Interviewer: What is the target?

Designer: A bacterial FprA family A-type flavoprotein, possibly just one domain of it. The binder is a nanobody.

Interviewer: Here are the sequences, each numbered sequentially rather than by an antibody scheme.

Target: MRKVAIVYTTQTGETEKMAESIADGVRAAGGEATLMKMEDVKDPAILNDFDAIALGSPTQEAKEIPAAAEFMERLAASGVTGKYCNAFGSYGWSGEAPYHLALKAERECGMKMIGEPLKAQQGIRDTDLDVCRAFGMKMVFGE

Starting nanobody: DVQLQASGGGSVQAGGSLRLSCVASQNLPDSVVRGWYRQVPGSQRERVALIYKGYKFYAGSVEGRFTISRDNAKNSIYLQMNNLKPEDSAVYYCRAGDDRDYWGQGTQVTVSS

In silico complex, binder last:
Amino acid sequence: MRKVAIVYTTQTGETEKMAESIADGVRAAGGEATLMKMEDVKDPAILNDFDAIALGSPTQEAKEIPAAAEFMERLAASGVTGKYCNAFGSYGWSGEAPYHLALKAERECGMKMIGEPLKAQQGIRDTDLDVCRAFGMKMVFGE
Amino acid sequence: DVQLQASGGGSVQAGGSLRLSCVASQNLPDSVVRGWYRQVPGSQRERVALIYKGYKFYAGSVEGRFTISRDNAKNSIYLQMNNLKPEDSAVYYCRAGDDRDYWGQGTQVTVSS
């Protein structure tokens, strides 16, 4: 029913674990989840086929990693807009990336933000994955 | 296998309330997603509410009026439906699952204006 793109980048695999659990949550809520690496999405126009977009990056040096910054520039330039959207990512110290992605998605891409961005500290616990699964369910229900 | 029994449907005037119940034939893991769906003849079944470990999710059309809850001791979930509207009329189905889905047979809710 609702098609959700989970578009992320990762370094240590922890943001990827979050993305996989988000996808599980989307599917458990009856949505269709598609996982994509930000690096592999050269033309963001493919995201027009989706109803909602979850954006994922780990935090490094108080911001998203370069692959995410580059992807957000391509997204803003693409004209893709008006999708339900939220952001997520792992962190060591502070976890700014999801909040920064959410702000850019709203301000520069015109996305409709749903819920709070999600951060999880490195050493991802089962309870963090439970929150990720619930985040995915919100992507199906959110308005 | 697991069987779900939905009950509590009926006829009510607009503005009224109903409480649906769904009982599972056996205990299910806490990781199972549980919820309520509804269907009007000729339409696709739509999601109404889900509960997962205490996280609750609602369709926009029912948020603020419907409340999902769970009683683990009774292997049950409930849907409290307040301020009912004619457009809420449907067959309501309960669901439990994640990889494998179990569905109740449904209970009719009819809201007259």

Where is the site?

Designer: On two helical stretches of the target, Arg27 to Ala29 and Asp130 to Phe141, and the neighbouring loops. Ala28, Ala29, Ala134, Met137 and Phe141 form a nonpolar patch bordered by charges. The binder's Leu50, Tyr52, Tyr55 and Phe57, all in CDR2, cover much of it. All structures and outcomes here are computed predictions, and real binding may differ.

Interviewer: The first round makes Lys53Leu and Lys56Thr in the binder's CDR2. What happens?

Designer: The design ranks better and becomes the incumbent. Leu53 still rests against the target's Asp130, without the lysine's salt bridge, and position 56 has no lasting contact either way. The binder's Tyr52 trades Asp130, hydrogen bond included, for Ala134, while Val33 loosens from Met137. Framework Arg47 gains a hydrogen bond to the target's Val140 backbone, though it nears the like-charged Arg2. That resettling may explain the gain, but neither edit is tested alone.

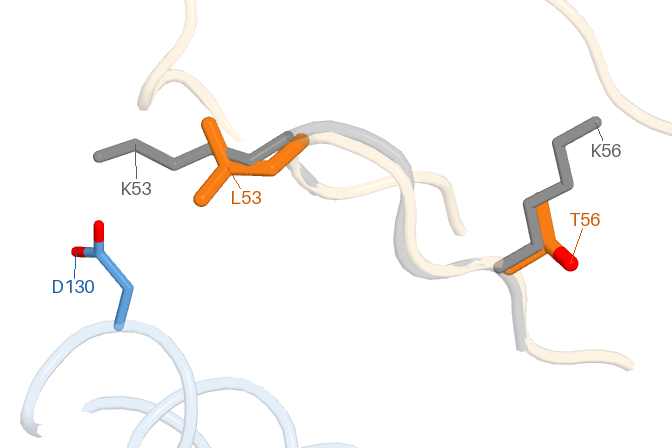
Lys53Leu and Lys56Thr with the target's Asp130, showing old side chains in gray, new ones in orange and target residues in blue. The close-ups each come from a single predicted structure, whose polar contacts are dashed; the text follows the consensus of the predictions, so the two can differ.

Interviewer: What about Ser31Trp, Val33Glu, Leu50Met and Arg95Phe?

Designer: Predicted binding is greatly reduced, with no reliable placement of the binder. In the incumbent, Ser31 hydrogen-bonds through its backbone to the target's Arg133, Arg95 bonds to the Ala28 backbone, and Leu50 covers Ala29, Met137 and Phe141. Val33 grazes Ala28, Arg133 and Met137, so glutamate there might put a charge against nonpolar surface.

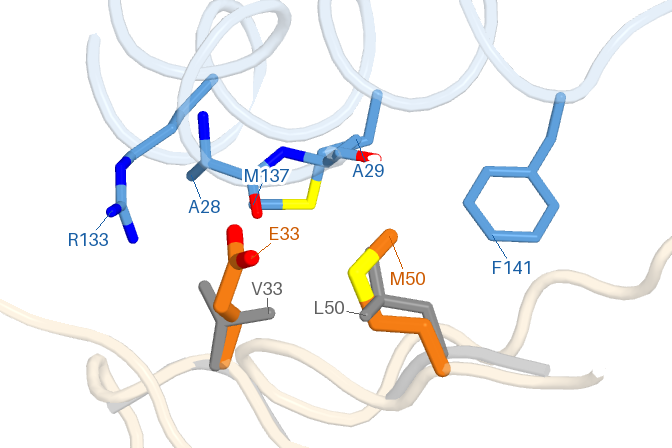
Leu50Met and Val33Glu laid onto the earlier pose, with the target's Ala28, Ala29, Arg133, Met137 and Phe141.

Interviewer: And Pro29Gly in CDR1 with Asp99Gly in CDR3?

Designer: That ranks far worse. Neither position holds the target before or after. The binder's Val33 regains Met137, while Arg47 moves away from Arg2 and loses its bond to Val140. These shifts hardly explain so large a drop; two glycines may make the loops too flexible.

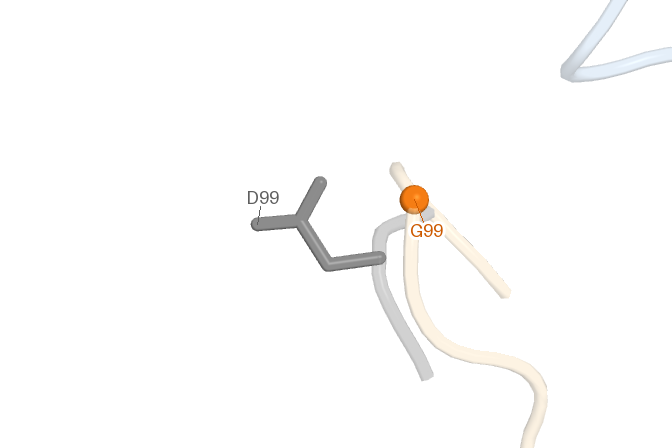
Asp99Gly, with no target residue close enough to draw.

Interviewer: Next come Tyr52Arg, Tyr55Met, Phe57Val and Asp98Glu.

Designer: The variant ranks much worse and has no convincing pose. In the incumbent, Tyr52 lies across the target's Arg133, Ala134 and Met137, Tyr55 touches Ala134, and Phe57 spans Ala134, Met137, Lys138 and Phe141. Removing all three rings probably strips that helix of its cover. Glutamate keeps the charge Asp98 uses to pair with Arg133, but with a longer reach.

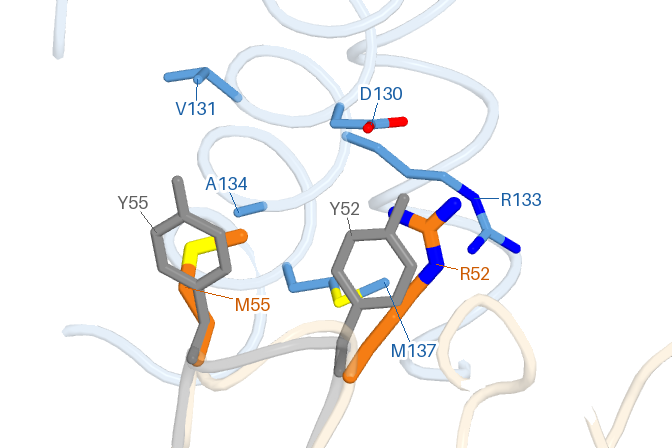
Tyr52Arg and Tyr55Met laid onto the earlier pose, near the target's Asp130, Arg133, Ala134 and Met137.

Interviewer: How do Tyr52Lys and Leu53Phe fare?

Designer: Far worse in the ranking, and the binder adopts a different pose. Lys52 now meets the target's Leu118 and Val131, hydrogen-bonds to the Lys119 backbone and forms a salt bridge with Asp128. Position 53 leaves Asp130 for Glu116, Leu118 and Lys119. These new contacts apparently do not make up for the original fit.

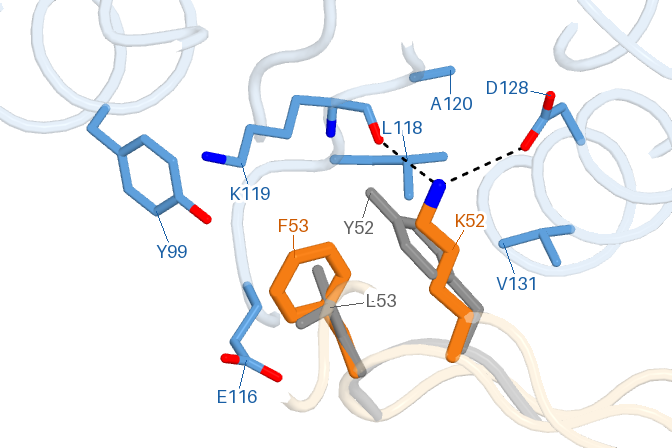
Tyr52Lys and Leu53Phe with the old binder laid onto the new pose, near the target's Glu116, Leu118, Lys119, Asp128 and Val131.

Interviewer: Suppose we take Ser31Ala, Leu53Trp, Phe57Pro and Ala59Tyr.

Designer: Predicted binding falls sharply, and the pose is uncertain. Proline cannot replace Phe57's broad contact and may distort the backbone. Larger rings also arrive where Leu53 meets the target's Asp130 and Ala59 skims Phe141. Ser31's bond uses its backbone, which alanine could in principle preserve.

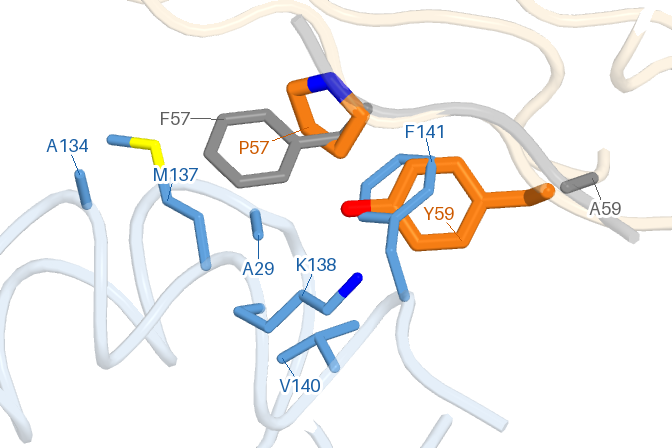
Phe57Pro and Ala59Tyr laid onto the earlier pose, with the target's Ala134, Met137, Lys138 and Phe141.

Interviewer: What do Tyr55Arg and Tyr58Leu do?

Designer: They rank far worse, leaving no dependable pose. Tyr55 had rested on the target's Ala134, whose methyl group offers arginine no charge partner. Tyr58 only brushed Phe141, though it might support the binder's own structure.

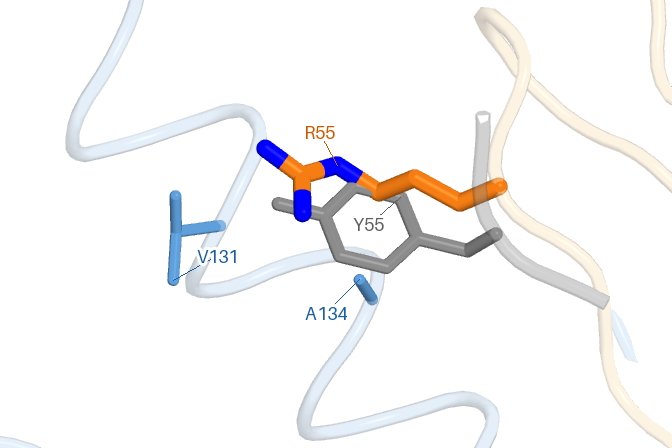
Tyr55Arg with the target's Val131 and Ala134.

Interviewer: And Val33Thr with Leu53Arg?

Designer: Predicted binding is reduced. Thr33 turns a glancing contact into a hydrogen bond with the target's Arg133, Arg53 adds a salt bridge to Asp130, and Tyr52 bonds to Asp130 again. Exposed polar pairs compete with water, which may be why they bring no net benefit. As in the first round, the design with leucine at 53 is preferred, though another edit again clouds the comparison.

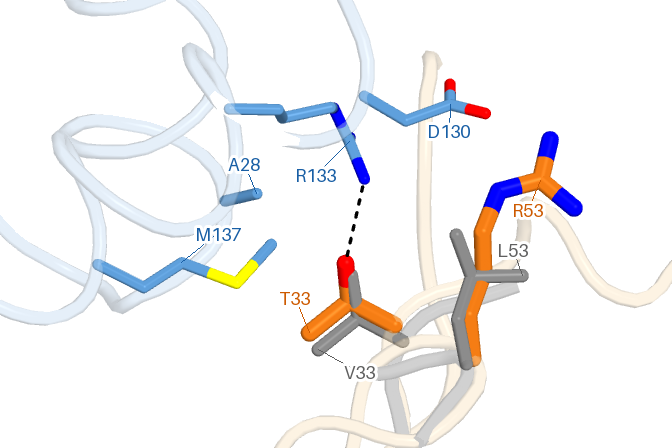
Val33Thr and Leu53Arg with the target's Ala28, Asp130, Arg133 and Met137.

Interviewer: Now Val33Thr, Tyr52Phe, Tyr55Asn and Phe57Tyr.

Designer: This ranks much worse, with no trustworthy placement. Positions 52 and 57 stay aromatic, but one loses a hydroxyl and the other gains one near the target's nonpolar patch. Asn55 removes the ring over Ala134. Thr33 kept a pose in the previous round, so suspicion falls on the CDR2 edits.

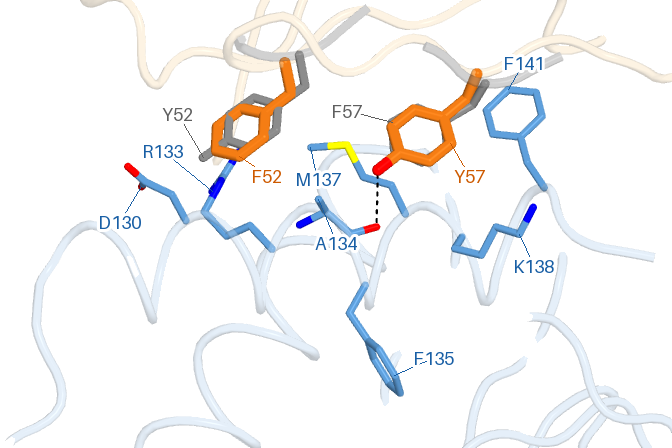
Phe57Tyr and Tyr52Phe with the target's Arg133, Ala134, Met137, Lys138 and Phe141.

Interviewer: What follows from Tyr58His and Arg95Leu?

Designer: A large reduction in predicted binding, and no clear pose. Leucine's side chain cannot make the hydrogen bond that Arg95, in CDR3, offers the target's Ala28 backbone. That is a plausible cause, but the light touch of Tyr58 on Phe141 changes too.

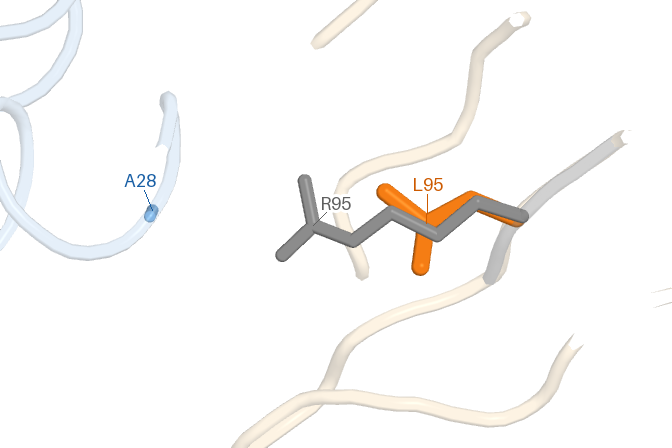
Arg95Leu with the target's Ala28.

Interviewer: Consider Pro29Ser, Leu53Ser, Tyr55His and Gly97Tyr.

Designer: The set ranks far worse and finds no settled position. Smaller, more polar residues replace those against the target's Asp130 and Ala134. The binder's Pro29 and Gly97 had no stable contacts, and without a pose their replacements are hard to judge.

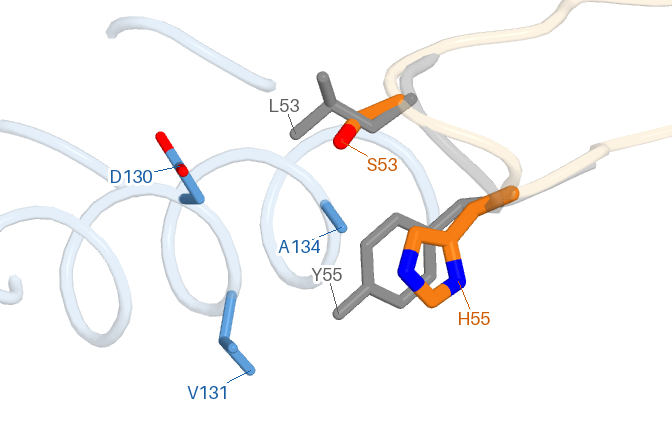
Tyr55His and Leu53Ser laid onto the earlier pose, with the target's Asp130, Val131 and Ala134.

Interviewer: How about Val33Ile, Tyr55Trp, Phe57Leu and Asp98Asn?

Designer: Predicted binding is heavily reduced, and the binder cannot be placed with confidence. Positions 33 and 55 grow, 57 loses its ring, and 98 loses the charge paired with the target's Arg133. The first three remain hydrophobic, so shape may matter as much as greasiness.

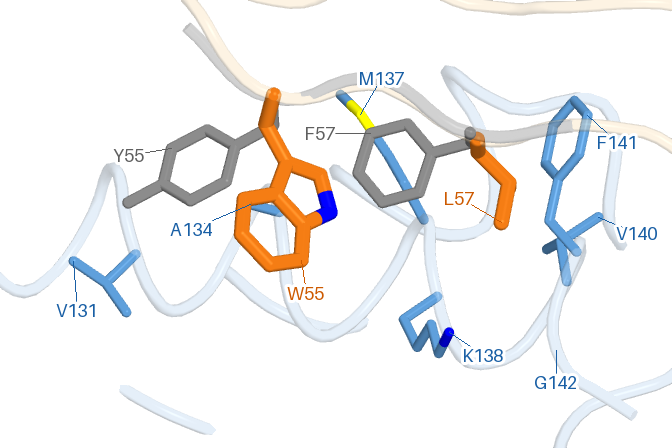
Phe57Leu and Tyr55Trp laid onto the earlier pose, near the target's Ala134, Met137, Lys138 and Phe141.

Interviewer: Next, Val33Thr, Gly97Tyr, Asp98Leu and Asp99Gly.

Designer: This ranks far better, and all four edits pass into the new incumbent. Tyr97 lays a ring against the target's Arg27 and Ala28, where glycine offered nothing, and Thr33 sits more firmly on Ala28 and Met137. The framework joins in: Tyr37 hydrogen-bonds to the target's Ala29 backbone, while Arg47 adds a bond to the Phe141 backbone and a salt bridge to Glu143. Leu98 and Gly99 make no lasting contact, and both the Asp98 salt bridge and Ser31 bond to Arg133 disappear. Three of these edits appeared in losing variants, so their company evidently matters.

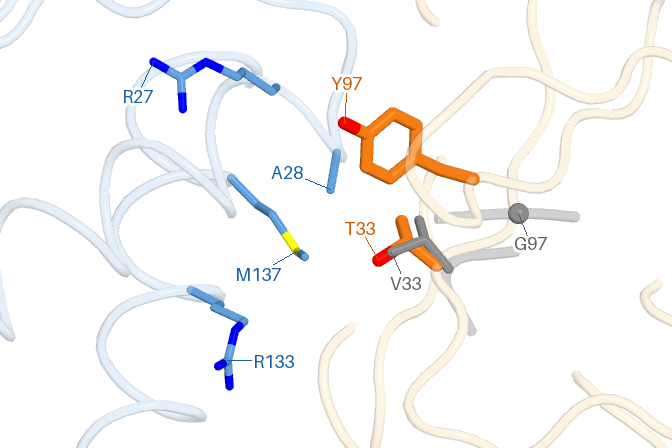
Val33Thr and Gly97Tyr with the target's Arg27, Ala28, Arg133 and Met137.

Interviewer: From there, what do Tyr52Gln and Ala59Leu give?

Designer: A design that ranks far worse and lacks a credible pose. Glutamine probably cannot match the flat face Tyr52 presents to the target's Arg133, Ala134 and Met137. Leu59 also adds bulk where alanine just reached Phe141.

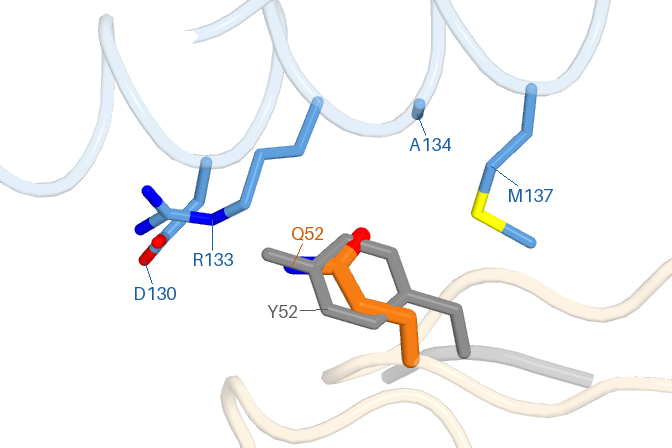
Tyr52Gln with the target's Asp130, Arg133, Ala134 and Met137.

Interviewer: And Leu50Gly with Tyr97Asn?

Designer: Predicted binding is reduced. Gly50 gives up the target's Ala29 and Met137 and only grazes Phe141, while Asn97 keeps Ala28 but loses Arg27. The binder's Arg47 also stops leaning on Val140. Thr33 gains a hydrogen bond to Arg133, which seems too little to repay the lost surface.

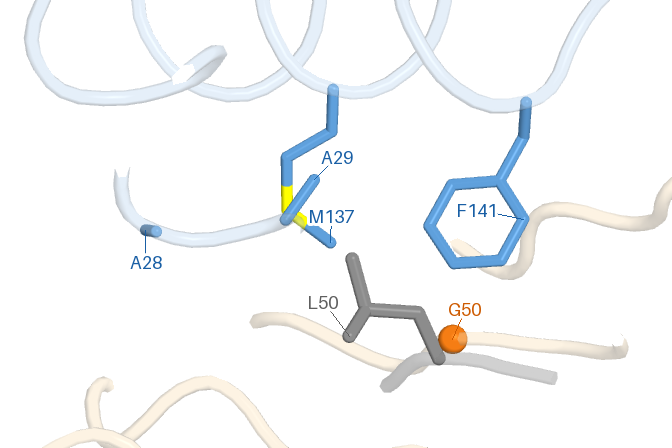
Leu50Gly with the target's Ala28, Ala29, Met137 and Phe141.

Interviewer: What of Tyr55Asn, Tyr97Gln, Leu98Arg and Gly99Asp?

Designer: They rank much worse. Asn55 scarcely reaches the target's Ala134, and Gln97 holds Ala28 without Arg27. Positions 98 and 99 remain unengaged, and Thr33 again bonds to Arg133. The loss of two rings is a likely cause, though the added charges could contribute.

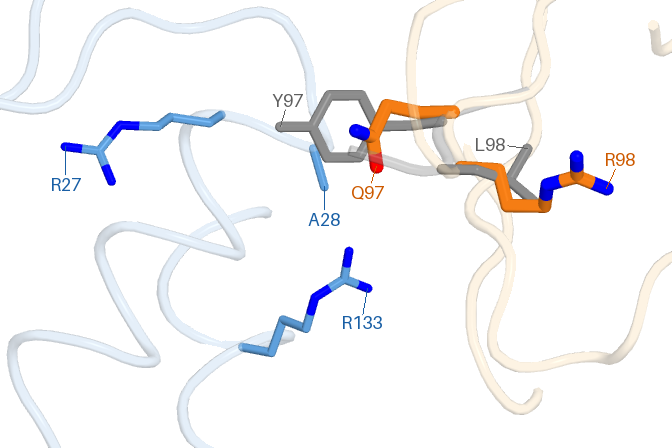
Tyr97Gln and Leu98Arg with the target's Arg27, Ala28 and Arg133.

Interviewer: Then Leu53Gly, Thr56Ala, Leu98Asp and Gly99Asp?

Designer: Predicted binding drops steeply, with no firm pose. Only Leu53 had a steady contact, with the target's Asp130. Losing it may matter, or the restored aspartates may unsettle a CDR3 that now carries Tyr97. The contacts cannot decide between these.

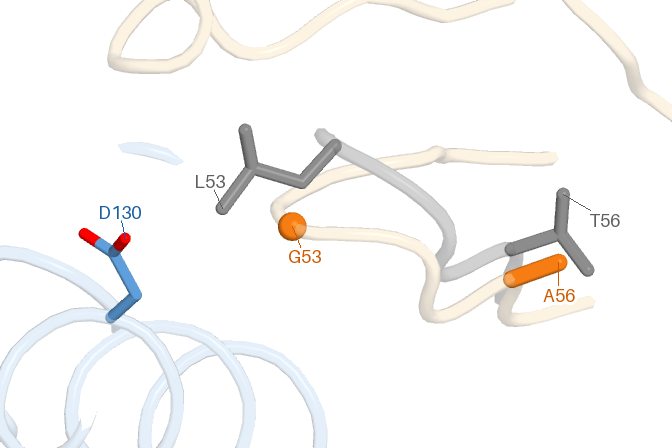
Leu53Gly and Thr56Ala with the target's Asp130.

Interviewer: And Leu50Ile with Tyr97Ser?

Designer: The pair ranks far worse. Ile50 keeps leucine's partners, the target's Ala29, Met137 and Phe141, whereas Ser97 loses Arg27 and hardly meets Ala28. The binder's Tyr52 also slips off Ala134. That points toward the missing tyrosine, although isoleucine's different branching may share the blame.

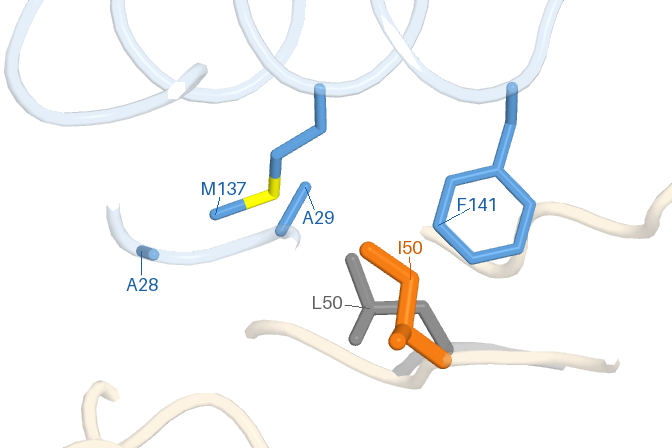
Leu50Ile with the target's Ala28, Ala29, Met137 and Phe141.

Interviewer: Which design is best overall?

Designer: The incumbent from round thirteen, carrying Val33Thr, Lys53Leu, Lys56Thr, Gly97Tyr, Asp98Leu and Asp99Gly. It ranks far better than the start, and its interface is predicted with confidence.

Final nanobody: DVQLQASGGGSVQAGGSLRLSCVASQNLPDSVTRGWYRQVPGSQRERVALIYLGYTFYAGSVEGRFTISRDNAKNSIYLQMNNLKPEDSAVYYCRAYLGRDYWGQGTQVTVSS

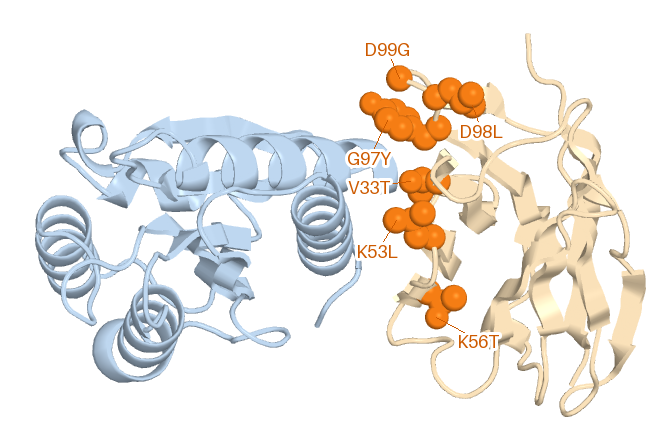
The whole final complex, with the target pale blue, the binder pale orange and side chains that differ from the start as orange spheres.

Interviewer: So what does this target want from a binder?

Designer: The predictions favor close, largely nonpolar cover of both helices. On the binder, that means Tyr52, Tyr55 and Phe57 around the target's Ala134 and Met137, leucine at 50 over Ala29, Met137 and Phe141, a compact threonine at 33, and tyrosine at 97 against Arg27 and Ala28. Leucine suits 53, beside Asp130. The favored polar contacts mostly reach the target's backbone, from Tyr37 to Ala29, Arg95 to Ala28, and Arg47 to Val140 and Phe141, with Arg47 also pairing with Glu143.

They disfavor replacing the CDR2 rings, shrinking 50 or 97, and losing Arg95. Salt bridges to the target's Asp130 and Arg133 appear dispensable, and the best design leaves 98 and 99 uncharged. Because every round combines edits, these preferences are inferences from patterns across variants.